The target is a CN hydrolase domain-containing protein.

Target sequence: MGRTVTVATTQMTCSWDIEENLAKAEQNVRAAAAAGANIILLQELFEAPYFCQEQLAKHYALANPVEGNPLIERFARLAKELGVVLPISFFERAGNAYFNSLVVIDADGMTVGLYRKSHIPDGPGYQEKFYFSPGDTGFKPFDTSFGRIGVLICWDQWFPEAARCLALQGAELLFYPTAIGSEPPPAPPVSSYLHWQRVMAGHSGASMVPVIAANRMGREVFDASEITFYGWKWLPAPQWRP

Starting binder sequence: GEILIEVPDSVQLPLLVEPPPDGGVHVVTFSDEDGRRRIRVRTPADSEPRVEAEASDPDALRIRRRR

Here is the predicted structure of the unmutated complex.
Amino acid sequence: MGRTVTVATTQMTCSWDIEENLAKAEQNVRAAAAAGANIILLQELFEAPYFCQEQLAKHYALANPVEGNPLIERFARLAKELGVVLPISFFERAGNAYFNSLVVIDADGMTVGLYRKSHIPDGPGYQEKFYFSPGDTGFKPFDTSFGRIGVLICWDQWFPEAARCLALQGAELLFYPTAIGSEPPPAPPVSSYLHWQRVMAGHSGASMVPVIAANRMGREVFDASEITFYGWKWLPAPQWRP
Amino acid sequence: GEILIEVPDSVQLPLLVEPPPDGGVHVVTFSDEDGRRRIRVRTPADSEPRVEAEASDPDALRIRRRR
């Protein structure tokens, strides 16, 4: 029976200065570790603004392979130094295919898993199908120094079978890095925030496991699109056992 | 700020934790001891954690706030 696990979520604005974003993310990770966190969740695709608001070939320059990835190497060193688990979201290139991906880095700095986002959004402001193929890694939990965890990414949250598959395979915690906010004009000004909260609470309630999200923050404006990201991080109540 | 919440294992506790408005770090500790769950929520010094909790037996719910 697990006795104690400390989870942190982080949330930050992003600029086109990649090193500034990475330094800010690292500062948040260090602050969370100093506060006792064992597993620290960063937001989806935190290296840059949510570039999926545009459909531009130049943004493929953000993609890197898993092997030799400087972002993964940087955060692997950080995870080992601090003794923390880090799920790290990034734009992956795999040969001629591209994915919205996440690696789970264990507390010893070793990567124990790769997840490729299975459900890819394709609507105004959230044009991810321009960049990403649907993931091919399935829904499998990863064993870490602080428990067996499930990881999903943003739009996966609308598909309850993803969370349920992970729970049935023994995930003790479910993590969702996200980038969710307003719908850009000319969409009606209806907020999806309460719907999002209800769906996430549903995952936690149905599977009796904690569900943790870390969302991008701020207002990001592009030529033909703008999104204000919700400042809400969802940390549903823990279930009977961690 | 900091909130400590204690509930028995037999009590369902849907917990909503509101993040700080300016971003940053939000830390939640889950622990289980002697049939009681403890949830500690910490936020940056200039913010207060907001917690919504619903228990089937509200008298079984213990909440302490630290200043």

All structures and binding effects here are computed predictions, not experimental findings.

Suppose the binder carried L16F, H26A and V28I. Would it be predicted to bind more poorly? No, far better, and this mutant becomes the baseline. In the binder's second strand, Leu16 only grazes the target, whereas Phe16, in a shifted pose, nestles among target Trp196, Gln197, Met200, Ala201, Val211 and Ala213. In the third strand, Ala26 and Ile28 keep their backbone hydrogen bonds to target Thr9 and Val7, and Ile28 adds side-chain contact with Val7. An aromatic ring plausibly suits that largely hydrophobic patch, but the replacements share the credit.

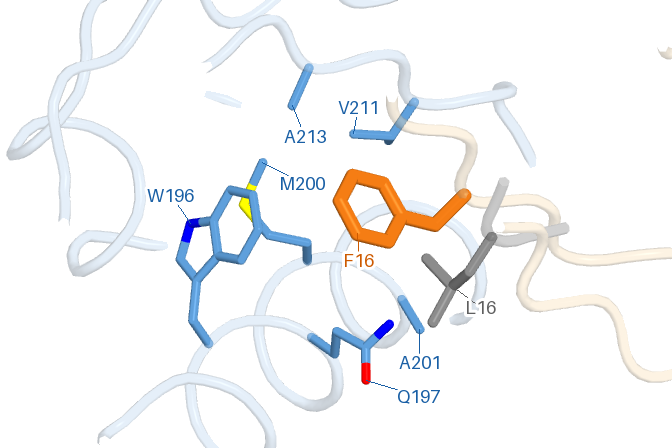
L16F beside target Trp196, Met200 and Val211, with the old binder laid onto the new pose, the old side chain gray, the new one orange and target residues blue. Dashes in these pictures mark polar contacts in a single prediction; the text goes by what most predictions agree on, which may be fewer bonds.

Is I28M predicted to be better, worse or a tie? Far worse. Binder Ile28 lies against target Val7 and bonds to its backbone, but with methionine no reliable pose emerges. Isoleucine branches at its beta carbon, a shape that favors strands, and a flexible, unbranched chain may support this pairing less well.

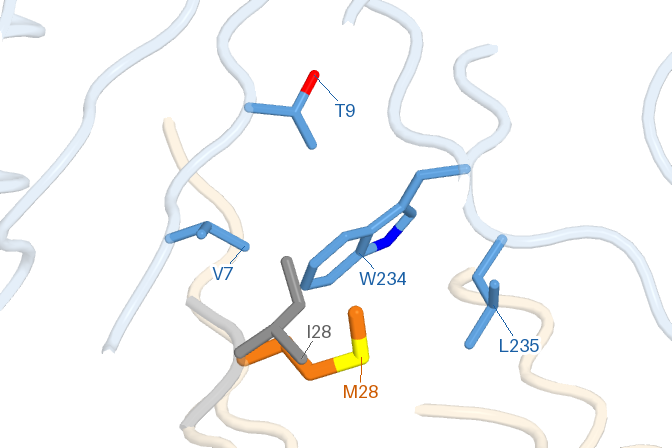
I28M with target Val7, Thr9, Trp234 and Leu235.

Does R42Y improve predicted binding? No, it is far worse. Arg42, in the binder's fourth strand, hydrogen-bonds to the backbone of Ala35 in a target helix, and the mutant cannot be placed with confidence. Tyrosine's rigid ring probably cannot reproduce the reach of arginine's flexible donor.

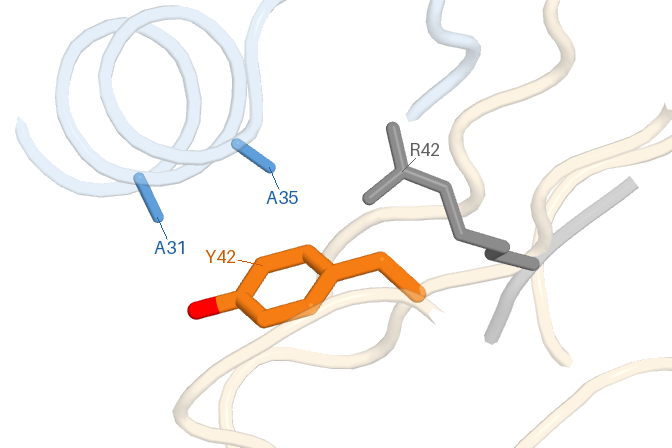
R42Y with target Ala31 and Ala35.

Is the E18K mutant predicted to be the better binder? No, it is worse. Binder loop residue Glu18 hydrogen-bonds to target Tyr193 and Gln197, whereas Lys18 rests against target Trp232. The pose shifts, and binder Pro14 leaves target Ser204, Gly205 and Met208. Lysine's charged tip cannot accept hydrogen bonds as a carboxylate does, which may explain the loss.

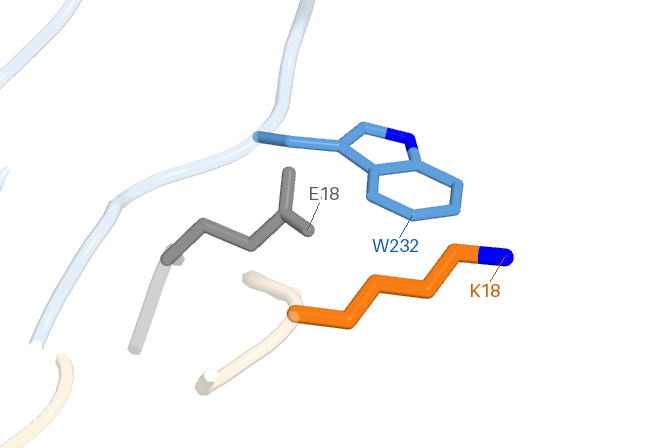
E18K with target Trp232, the old binder laid onto the new pose.

With L13F, would modelled binding be poorer? Yes, plainly. Binder loop residue Leu13 brushes target Met208, while Phe13 only skims target Pro236 and Ala237. The pose moves and the neighboring Pro14 loses its contacts, so the ring seems to disturb the loop without finding a pocket.

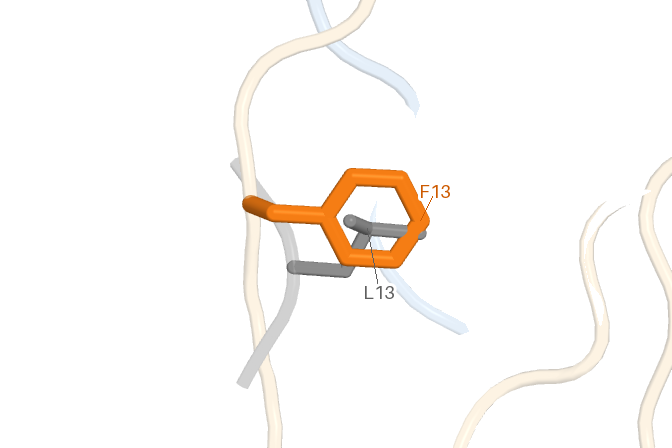
L13F, with the old binder laid onto the new pose and no target residue close enough to draw.

Do F30V and S31F together come out better, worse or tied in the prediction? Far worse, with no trustworthy pose. In the baseline's third strand, Phe30 pairs with the backbone of target Val5 and covers target Leu173 and Pro210, while Ser31 touches target Thr4. Either lost hydrophobic coverage at 30 or crowding at 31 could be responsible.

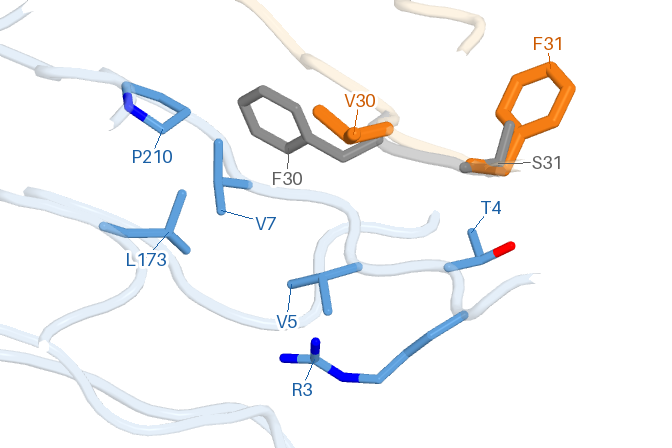
F30V and S31F with target Thr4, Val5, Leu173 and Pro210.

Do L15Y, G24N and V27W raise predicted binding? No, it falls sharply and the pose becomes uncertain. Binder Leu15 normally makes backbone hydrogen bonds to target Ser204 and Val211 and leans on Pro210. Binder Gly24 bonds to the backbone of target Gln11, and binder Val27 makes only glancing contact. Every replacement adds bulk near paired backbones, but their effects cannot be separated.

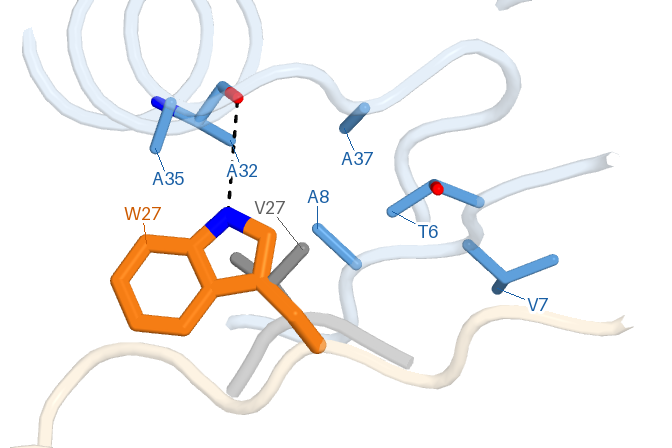
V27W with target Thr6, Ala8, Ala35 and Ala37.

Is the mutant with A26F and R42L predicted to bind better? No, worse. Binder Phe26 keeps alanine's backbone bond to target Thr9, but binder Leu42 has no side-chain donor and loses the bond to target Ala35. That fits the tyrosine result, although Phe26 may contribute.

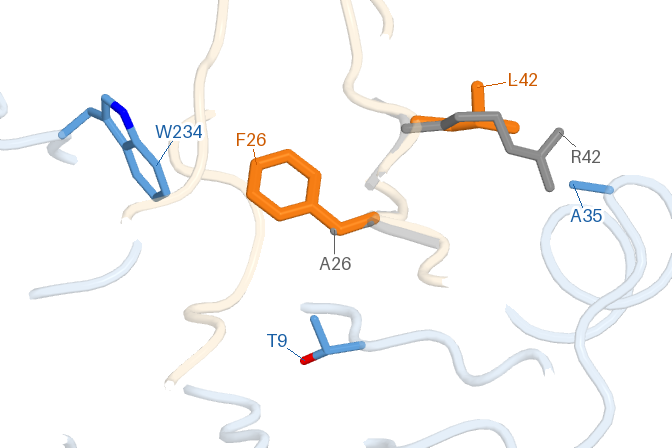
A26F and R42L with target Thr9, Ala35 and Trp234.

Suppose I28L were present. Would predicted binding suffer? Yes, greatly. Binder Leu28 keeps both kinds of contact with target Val7, yet the pose shifts and binder Leu15 loses target Pro210 and Val211. The local contacts do not explain this, but leucine, like methionine, lacks beta branching and may seat the strand differently.

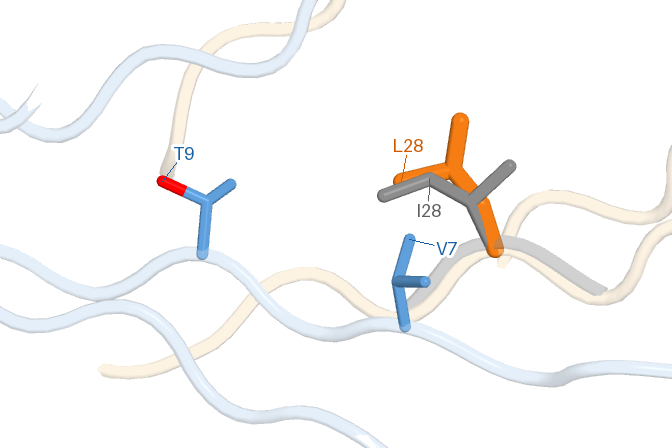
I28L with target Val7 and Thr9.

How does I28T with S31V fare in the prediction: better, worse or a tie? Far worse. No dependable pose remains to show the binder's former contacts with target Val7 and Thr4. Threonine is beta-branched but brings a hydroxyl to a hydrophobic contact, a possible cause that cannot be separated from S31V.

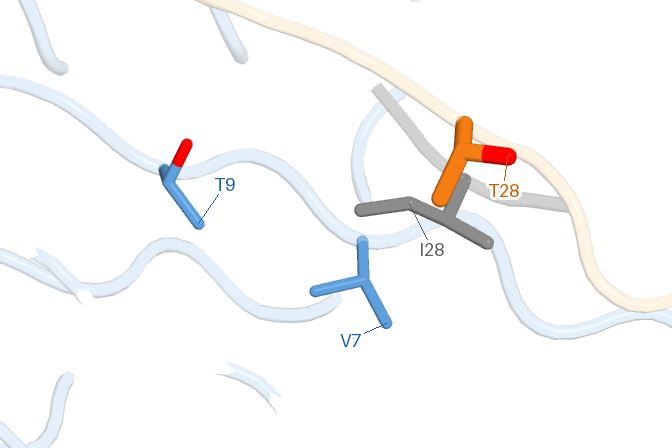
I28T with target Val7 and Thr9.

Does L15A help modelled binding? No, it is far worse. Binder Ala15 loses leucine's contacts with target Ser204, Pro210 and Val211 and merely grazes Trp234, Leu235 and Pro236. In the shifted pose, binder Phe16 also leaves target Trp196 and Ala201. Leucine's side chain apparently helps hold the whole strand in place.

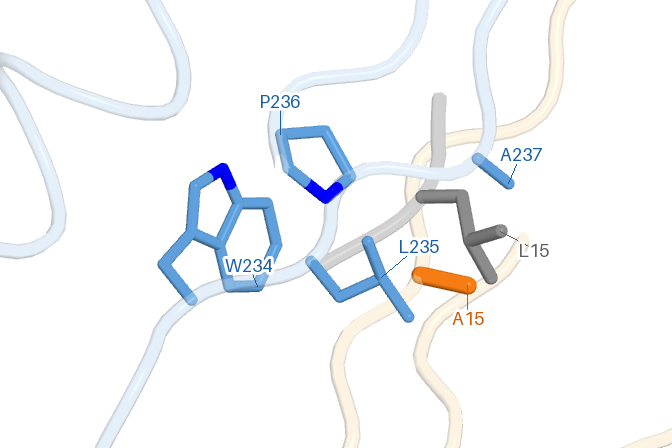
L15A with target Trp234, Leu235 and Pro236, the old binder laid onto the new pose.

Are F16L, F30I and R50M predicted to make a better binder? No, a far worse one, in a different pose. Binder Leu16 leaves the patch around target Trp196 for Lys233 and Leu235. Binder Ile30 keeps target Val5 and Pro210 but trades Leu173 for Trp234, and the binder's loop loses the hydrogen bond from Arg50 to target Tyr193. Removing the rings may be costly, but no replacement is isolated.

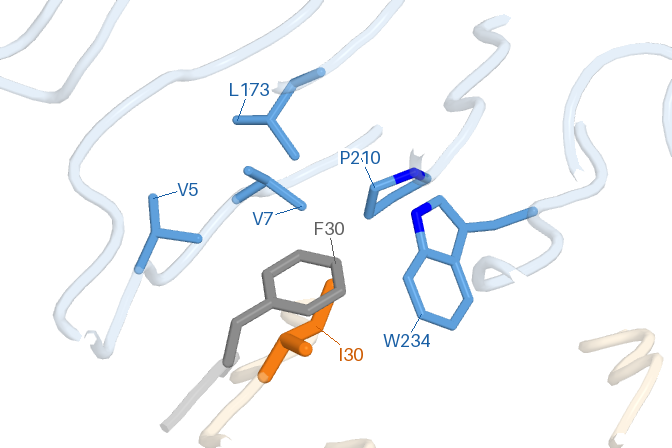
F30I with target Val5, Leu173, Pro210 and Trp234.

Would V27L leave the binder poorer in the prediction? Yes, plainly. Binder Val27 hardly engages the target, while Leu27 presses against target Thr6, Ala8, Ala35 and Ala37. The extra contact does not explain the decline, though valine's stronger preference for strands might.

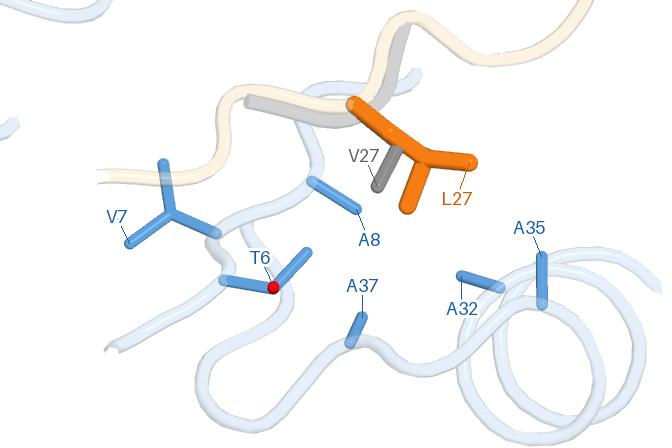
V27L with target Thr6, Ala8, Ala35 and Ala37.

Is V25I better, worse or a tie for predicted binding? Better, and it joins the baseline. In the loop before the binder's third strand, Ile25 keeps valine's contacts with target Thr10 and Asn28 and exchanges Ala32 for Ala31. The extra carbon may fit more snugly between the target's strand and helix.

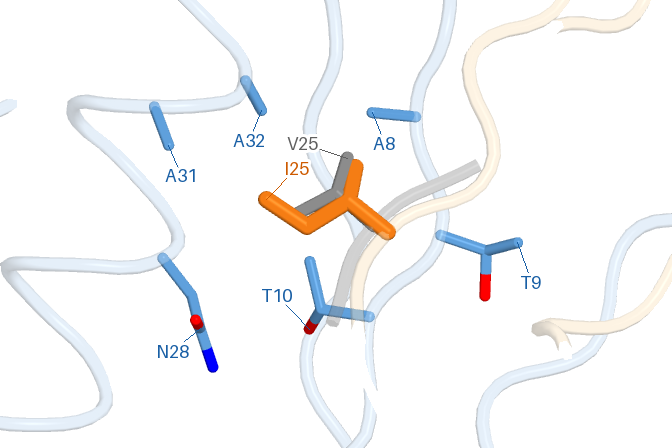
V25I with target Thr10, Asn28, Ala31 and Ala32.

Do G24P and I28V increase predicted binding? No, it stays about the same, so the baseline stands. Binder Pro24 keeps the backbone bond to target Gln11, and binder Val28 keeps both kinds of contact with target Val7. Unless the replacements offset each other, this suggests position 28 accepts either beta-branched hydrophobic residue.

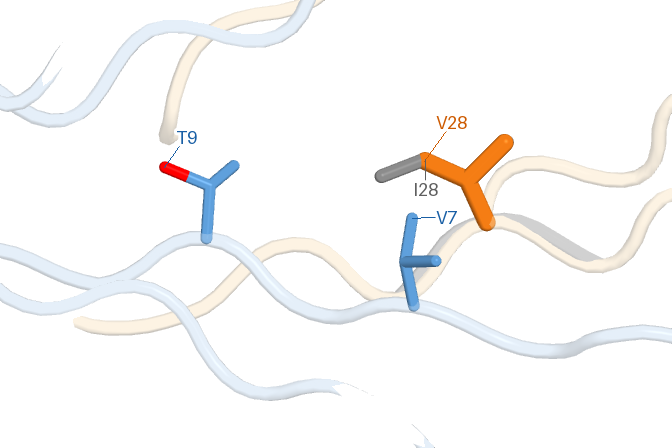
I28V with target Val7 and Thr9.

Is the mutant with D32R and E52L predicted to be the better binder? Yes, plainly better, and both enter the baseline. Binder position 32 stays in faint contact with the target's N-terminus, where binder Phe30 gains Met1. In the binder's fifth strand, Leu52 settles against target Gln197, which Glu52 only brushes. Closer contact or the removal of negative charge could help, but neither replacement is tested alone.

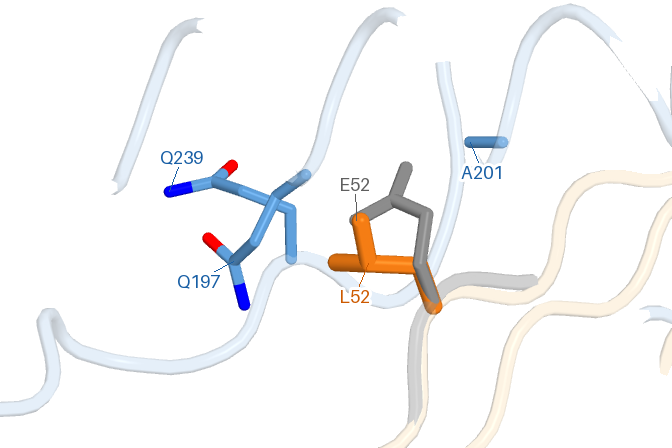
E52L with target Gln197, Ala201 and Gln239.

Suppose F16L, D59A and L61A were present. Would predicted binding be poorer? Yes, far poorer, with no convincing pose. Of these binder residues, Asp59 has no lasting target contact and Leu61 only skims target Trp240. Losing Phe16 from the patch around target Trp196 is the likeliest cause, although the loop replacements could affect the binder's fold.

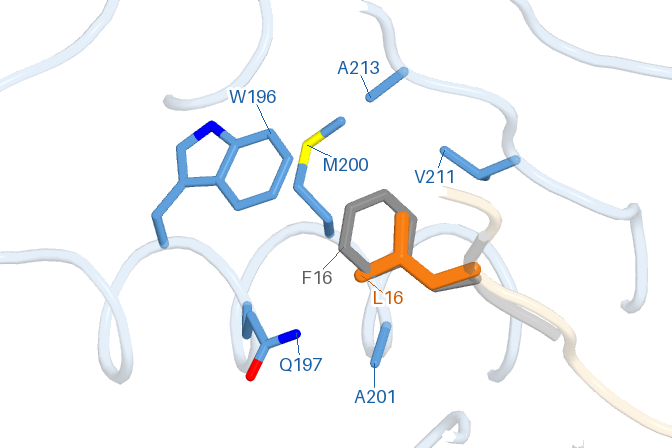
F16L with target Trp196, Met200, Ala201 and Val211.

The best design overall carries L16F, V25I, H26A, V28I, D32R and E52L. It has a confidently modelled interface and is predicted to bind far better than the start.

Final binder sequence: GEILIEVPDSVQLPLFVEPPPDGGIAVITFSREDGRRRIRVRTPADSEPRVLAEASDPDALRIRRRR

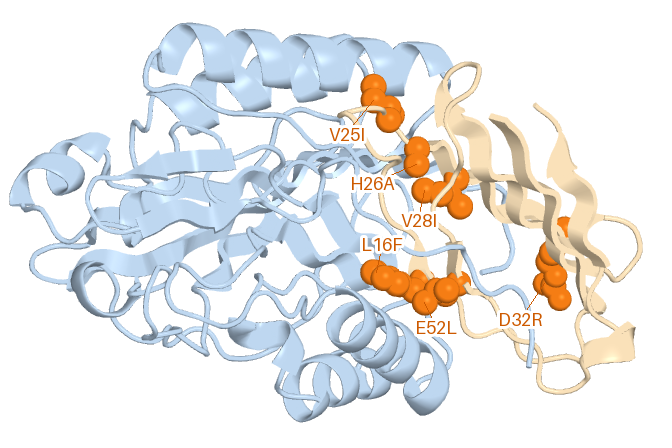
The whole final complex, with the target pale blue, the binder pale orange and side chains that differ from the start as orange spheres.

The predictions favor a binder that pairs backbones with two target strands: binder positions 15 and 17 with Val211 and Ala213, and positions 26, 28 and 30 with Thr9, Val7 and Val5. They favor leucine at 15 against target Pro210, isoleucine at 25 near target Asn28 and Ala31, and valine at 27. Position 28 appears to need a beta-branched hydrophobic side chain. Phenylalanine seems to suit both 16, beside target Trp196 and Met200, and 30, over target Leu173 and Pro210, though that evidence comes from combined replacements, as does the support for Arg32 and Leu52.

Among the binder's polar residues, the predictions favor keeping Glu18 for target Tyr193 and Gln197, and Arg42 for the backbone of target Ala35. They argue against phenylalanine at 13, alanine at 15, lysine at 18, leucine at 27, leucine or methionine at 28, and tyrosine at 42.